The starting design is a three-helix minibinder of 88 residues, set against a phycobilisome protein from Cyanobacteriota.

Target: MHPKLETLFEEAENRYLKPEELTVLSQYVESLPERLEVYRQIRDREIDIMQTVADRLTAQFPQESKDTLERSIKNALLMLRYCAMAMLLNDEAFVKERLLGWLAQSIQTYKTQPIDSALYKLLNQQLAQSLTAKQINLLKPALVLAQTSLLKLEGASEPKS

Starting design: SILRDIYKDLDDDFGDDDDDDDDDDDIEDIVYEEVEEAAEKIFVQIFKRIKRVLRRQFGRGRRRREEIDKIERLLLKIMRLFKKLFRR

Computed backbone of the complex, before any changes:
Amino acid sequence: MHPKLETLFEEAENRYLKPEELTVLSQYVESLPERLEVYRQIRDREIDIMQTVADRLTAQFPQESKDTLERSIKNALLMLRYCAMAMLLNDEAFVKERLLGWLAQSIQTYKTQPIDSALYKLLNQQLAQSLTAKQINLLKPALVLAQTSLLKLEGASEPKS
Amino acid sequence: SILRDIYKDLDDDFGDDDDDDDDDDDIEDIVYEEVEEAAEKIFVQIFKRIKRVLRRQFGRGRRRREEIDKIERLLLKIMRLFKKLFRR
């Protein structure tokens, strides 16, 4: 849960919330219809988005093994799903604690940073073509957090130079 | 295709051990079902907590009660939209 909401819930156990605190709650509740629509579009368009991304990634890395590309695309598909959930919940910890915990072993084992960097760019391009700018802005915080965190994990074992 | 192989592999990672049921569902539906179950549980928890907050803030003055009632009615509409969206 977003830390600001968690703090608000804790304070509400002991006192009446201030008008600005009720506004924070109201703004979150008011954001949910658009968040639900973004989630629906990602879910309904996932296959088309990922098929285009997979085709373009394969064309960009024709010498890479099928297994290597499949692992990166699978991880990106899971990332997209968790980012959509984090966006819906307005809770970036959902990405940090659940997605990264689940994928950490796979990412550290195979270390495909050039492929993953290209993949995330292709994915971002397809999302921008599938969603409005307003909808992208709702998804972007989770997406940026996930992509930068995953690339950082891949780079953590690089040799110094 | 690579994408079909990925969806099959995700089904194996998250699916039941019972092989008799695997071929009835679309592979992407199975994997989304697990993610949706997690999100549904978390959203229900958030919904319950917001509802609890609204109830603790309720009962002081007409203007405040009207404000809280408005938020609660919107939350109930959102819960109905959520349930409708995630049913097939």

The binder's first helix lies against target residues including Lys74 and Leu77. Its second runs from the target's Met85 to Phe9 and Tyr16, and its third follows the target's Val29, Pro33 and Leu36. All structures and binding changes here are computed rather than measured, with each outcome reflecting how a structure prediction rates the variant's interface.

What happens when the binder's Asp29, in the second helix, changes to Tyr? The substitution is predicted to be neutral. Neither side chain keeps steady contact with the target, so the starting design remains the working design.

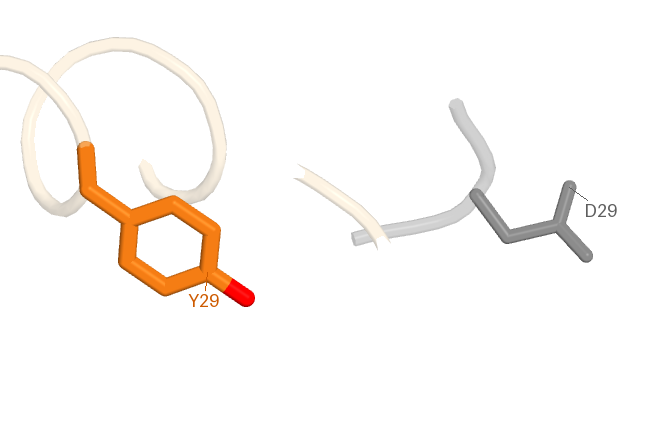
Asp29 to Tyr, with the old binder overlaid on the new pose and no target residue near enough to draw; close-ups show old side chains gray, new ones orange and target residues blue. Here and below, any dashes link polar atoms that lie close in one sampled model; some don't hold up in repeat predictions, and the text doesn't count them.

How do Leu3 to Tyr, Tyr32 to Ile and Gln57 to Ala fare together? The variant is predicted to bind worse and is set aside. Tyr3 loses leucine's packing on target Met50 and Gln51, while Ile32 still meets target Arg81. Ala57 cannot make glutamine's hydrogen bonds to the backbone of the target's loop at Arg15 and Leu17. The pose shifts, and either loss could contribute.

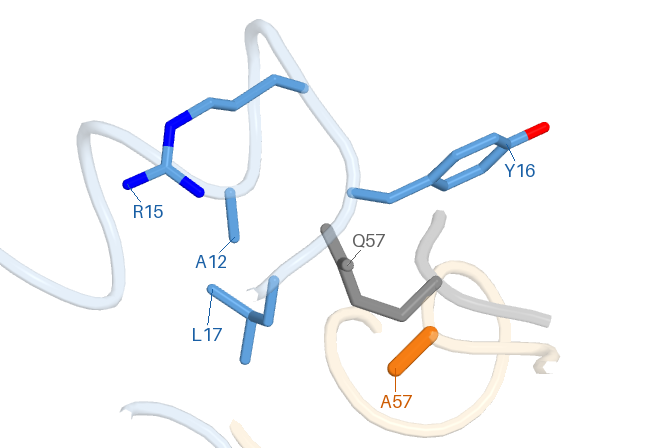
Gln57 to Ala, with target Ala12, Arg15, Tyr16 and Leu17.

What about Tyr32 to Trp alone? This is predicted to be harmless, and the working design stands. Tyrosine packs on target Arg81 whereas the larger ring only grazes it, suggesting that this contact matters little.

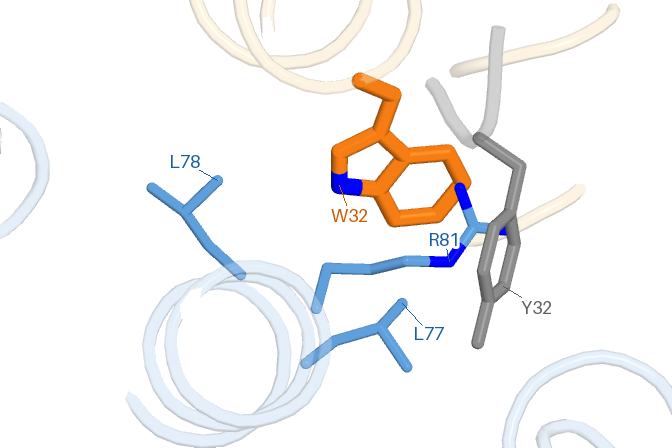
Tyr32 to Trp, with the old binder overlaid on the new pose, near target Leu77, Leu78 and Arg81.

What follows from Arg49 to Phe, Gln57 to Phe and Phe82 to Tyr? The combination is predicted to be strongly deleterious and is dropped. No reliable pose emerges, so the new contacts are unknown. Phenylalanine can replace neither Arg49's salt bridge to target Glu6 nor Gln57's hydrogen bonds, and Tyr82 adds a hydroxyl to a ring that lay on target Leu36. The blame cannot be divided.

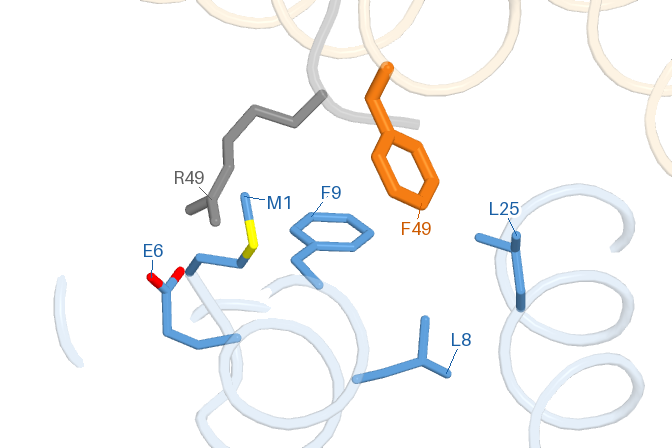
Arg49 to Phe, overlaid on the earlier pose, near target Glu6 and Phe9.

How does the third helix respond to Ile78 to Arg? The variant scores below the working design and is rejected. Isoleucine rests on target Val29, Leu32 and Pro33. Arginine keeps the latter two and hydrogen-bonds to Val29's backbone, but that probably fails to repay the cost of putting a charge on a nonpolar patch.

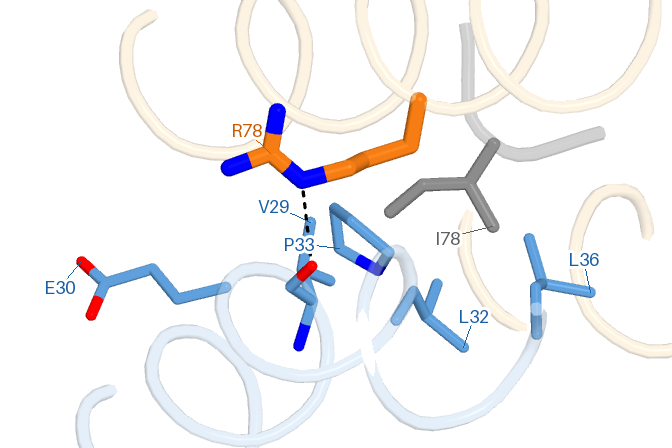
Ile78 to Arg, with target Val29, Leu32 and Pro33.

What does Arg56 to Gln do in the second helix? Its predicted effect is neutral, so it is not adopted. Glutamine still lies against target Glu13 but gives up the salt bridge. The binder's Arg52 also pairs with Glu13, which may make this charge dispensable.

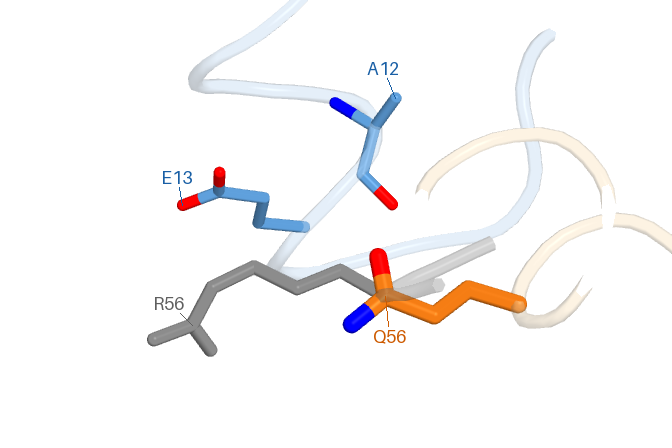
Arg56 to Gln, with target Ala12 and Glu13.

Where do Ile42 to Ala, Gln57 to Met and Leu85 to Met lead? This variant is predicted to bind far worse and is discarded. Ala42 keeps target Leu89 but loses Phe94, and the binder's Met85 reproduces leucine's contacts with target Leu36, Tyr39 and Arg40. Met57 touches target Leu17 and Leu22 without glutamine's hydrogen bonds, and the binder's Arg64 also loses its bond to Leu17's backbone. A weakened hold on that loop is a plausible cause, though not an isolated one.

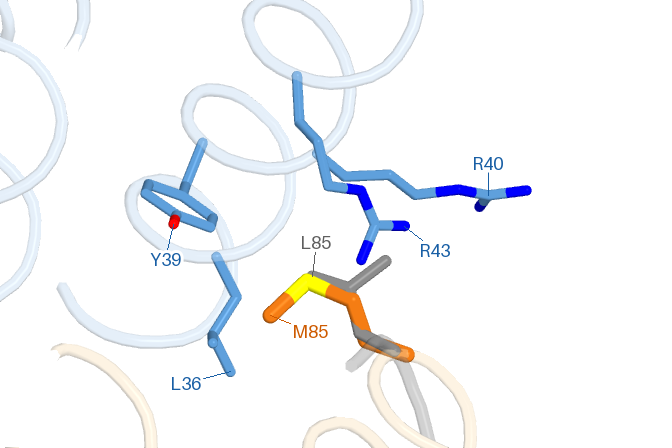
Leu85 to Met, with target Leu36, Tyr39, Arg40 and Arg43.

What is the effect of Ala39 to Phe in the second helix? It is predicted to be beneficial, and the variant becomes the working design. Alanine reaches only target Met85, while the ring also meets target Tyr39, Leu88, Leu89 and Phe94. Filling this hydrophobic hollow apparently outweighs the salt bridges lost from the binder's Glu36 and Arg56, although new ones also form elsewhere.

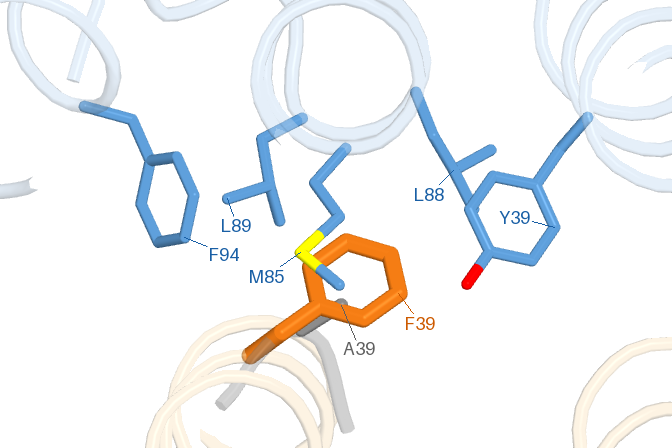
Ala39 to Phe, with target Tyr39, Met85, Leu88, Leu89 and Phe94.

With Phe39 in place, what comes of Tyr7 to Arg, Glu36 to Phe and Glu67 to Ile? The trial is predicted to be helpful, and all three join the working design. Arg7 gives up tyrosine's hydrogen bond to target Glu46 and its packing on Ile47 and Leu77, and Phe36 loses glutamate's contact with target Met85. In the third helix, Ile67 covers target Pro19 as well as Leu22, and the binder's Arg63 and Arg64 also settle onto Pro19. A snugger nonpolar fit there could explain the gain, but no substitution earns individual credit.

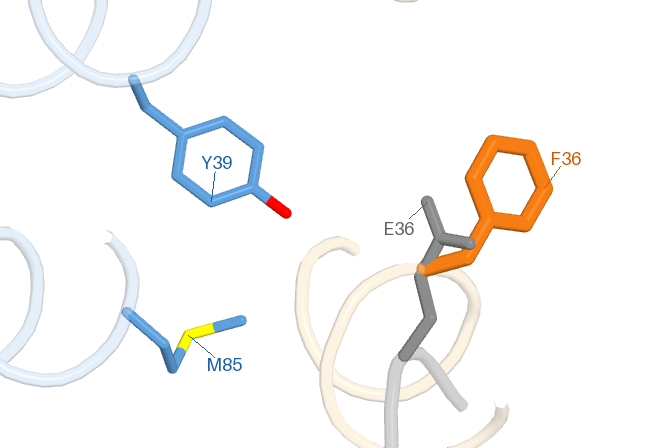
Glu36 to Phe, with target Tyr39 and Met85.

What does Gln57 to Asn do? The variant scores about level with the working design and is not kept. Glutamine now bonds to the backbone of target Ala12, Arg15 and Leu17. The shorter amide retains the Leu17 bond and the packing on Tyr16 and Leu17, which seems to be enough.

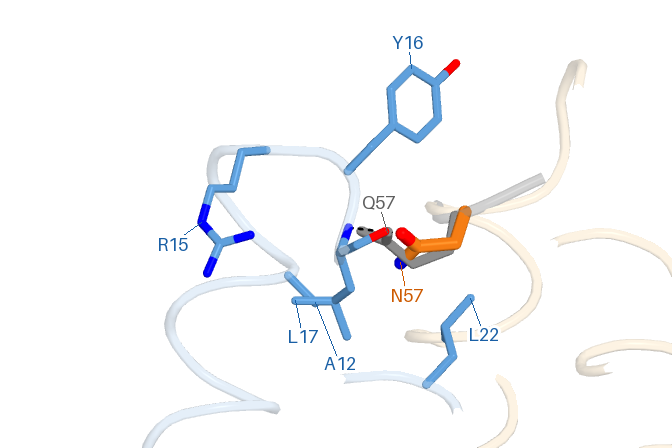
Gln57 to Asn, with target Ala12, Arg15, Tyr16 and Leu17.

How do Phe43 to Tyr, Arg64 to Phe and Leu74 to Phe turn out? They are predicted to be very harmful together and are abandoned. Without a trustworthy pose, only the old contacts offer clues. Phe43 sat on target Leu36, Leu74 on target Val29 and Glu30, and Arg64 hydrogen-bonded to target Leu17's backbone. An added hydroxyl, crowding or the lost bond could each be responsible.

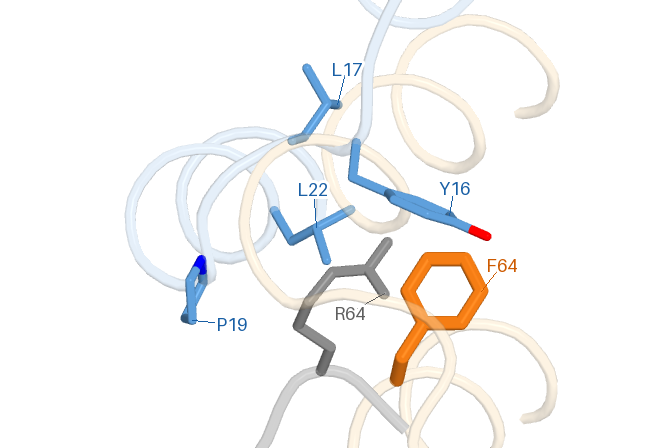
Arg64 to Phe, overlaid on the earlier pose, near target Tyr16, Leu17, Pro19 and Leu22.

What does Ile42 to Ala do on its own? The prediction is neutral, leaving the working design unchanged. Alanine loses isoleucine's contact with target Met85, but the binder's Phe36 picks it up and Phe39 reaches target Leu89. These rings may compensate, and the earlier trial containing Ala42 lacked both.

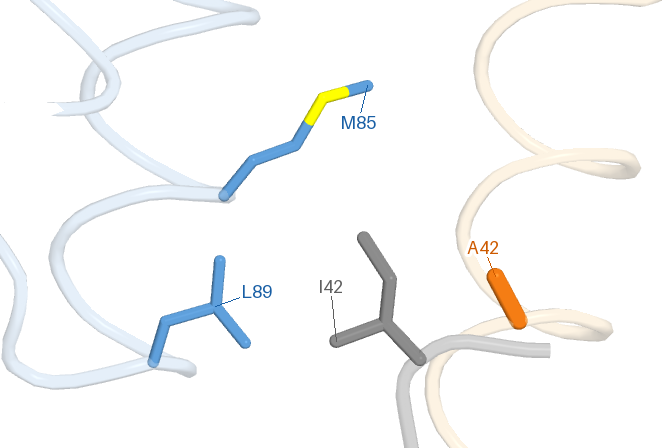
Ile42 to Ala, with target Met85 and Leu89.

And Leu81 to Ile, in the third helix? This is predicted to be harmless and is not carried forward. Both isomers rest on target Pro33, which seems indifferent to where the side chain branches.

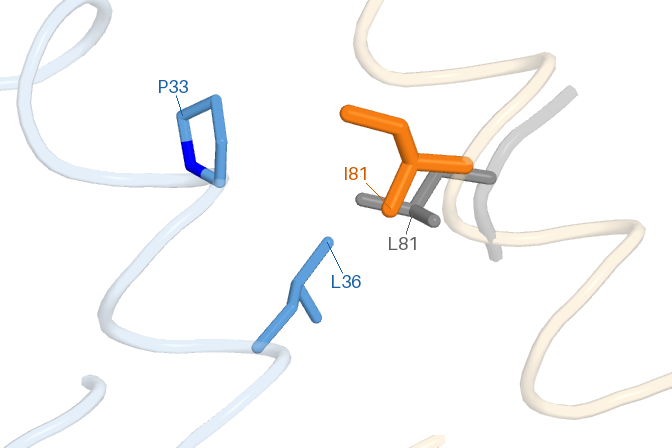
Leu81 to Ile, with target Pro33 and Leu36.

What results from Ile2 to Val, Asp9 to Tyr and Ile67 to Val? The variant is predicted to bind worse and is set aside. In the first helix, positions that had no steady contact gain some: Val2 meets target Thr58 and Lys66, and Tyr9 meets target Glu70 and Lys74. The shorter Val67, however, loses target Pro19 and Leu22, a loss that may outweigh those additions.

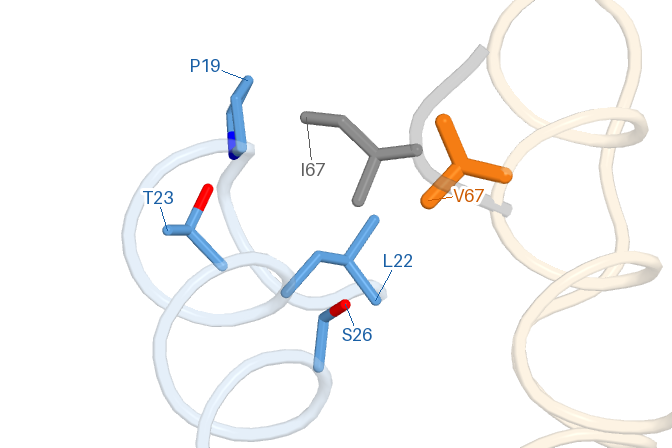
Ile67 to Val, with target Pro19, Leu22, Thr23 and Ser26.

How does the design take Arg52 to Phe, Ile67 to Asp and Phe86 to Trp? It scores far below the working design, which is retained. Phe52 forfeits the salt bridge to target Glu13, and the short, charged Asp67 leaves target Pro19 and Leu22. Trp86 loses target Tyr39 and only brushes Arg43. The pose shifts, and the damage may be shared.

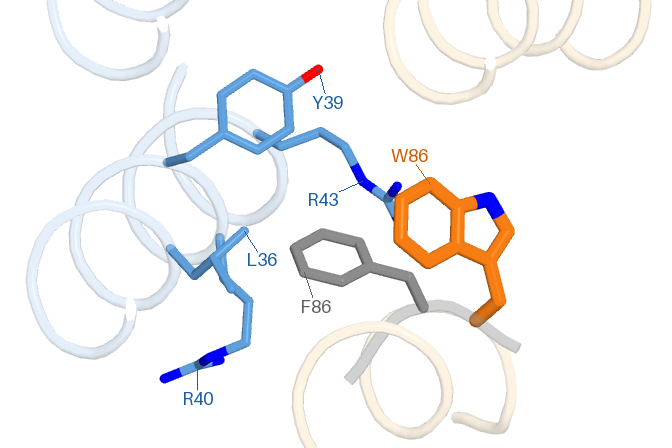
Phe86 to Trp, with target Leu36, Tyr39, Arg40 and Arg43.

What happens with Asp25 to Asn, Val53 to Ala and Lys70 to Ile? The set is predicted to be strongly deleterious and is dropped. The binder's loop position 25 makes no steady contact either way. Valine nestles among target Phe9, Ala12 and Leu25, whereas alanine barely reaches the first two, and Ile70 loses lysine's salt bridge to target Glu30. The pose shifts, probably because of one or both losses.

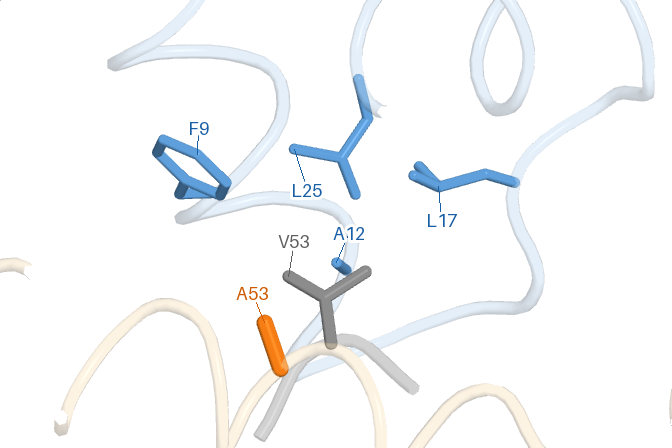
Val53 to Ala, with target Phe9, Ala12, Leu17 and Leu25.

The best design overall carries Tyr7 to Arg, Glu36 to Phe, Ala39 to Phe and Glu67 to Ile. It is predicted to bind far better than the start, through a confidently modelled interface.

Final design: SILRDIRKDLDDDFGDDDDDDDDDDDIEDIVYEEVFEAFEKIFVQIFKRIKRVLRRQFGRGRRRREIIDKIERLLLKIMRLFKKLFRR

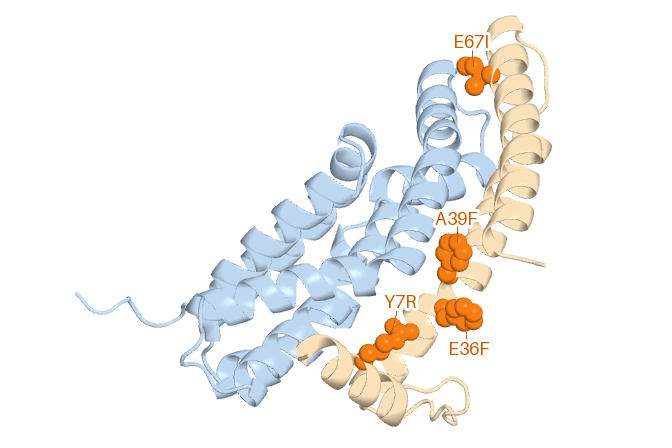
The final complex, with the target pale blue, the binder pale orange and the side chains that differ from the start as orange spheres.

The predictions favor an interface carried by the binder's second and third helices, with the first making no steady contact. The clearest preferences are a large aromatic at binder position 39, against target Tyr39, Met85 and Leu88, and a nonpolar side chain at 78, against target Val29, Leu32 and Pro33.

Combined trials suggest, less firmly, keeping isoleucine at binder position 67 for target Pro19 and Leu22, and valine at 53 for target Phe9, Ala12 and Leu25. They also favor an amide at 57 and arginine at 64 to bond with the target's loop backbone, and positive charges at 49, 52 and 70 for target Glu6, Glu13 and Glu30. Binder positions 29, 32, 42, 56 and 81 tolerate the single substitutions tried. The changes to avoid are putting charge on the nonpolar patches, shortening the side chains at 53 and 67, and trading the loop's hydrogen bonds for hydrophobic bulk.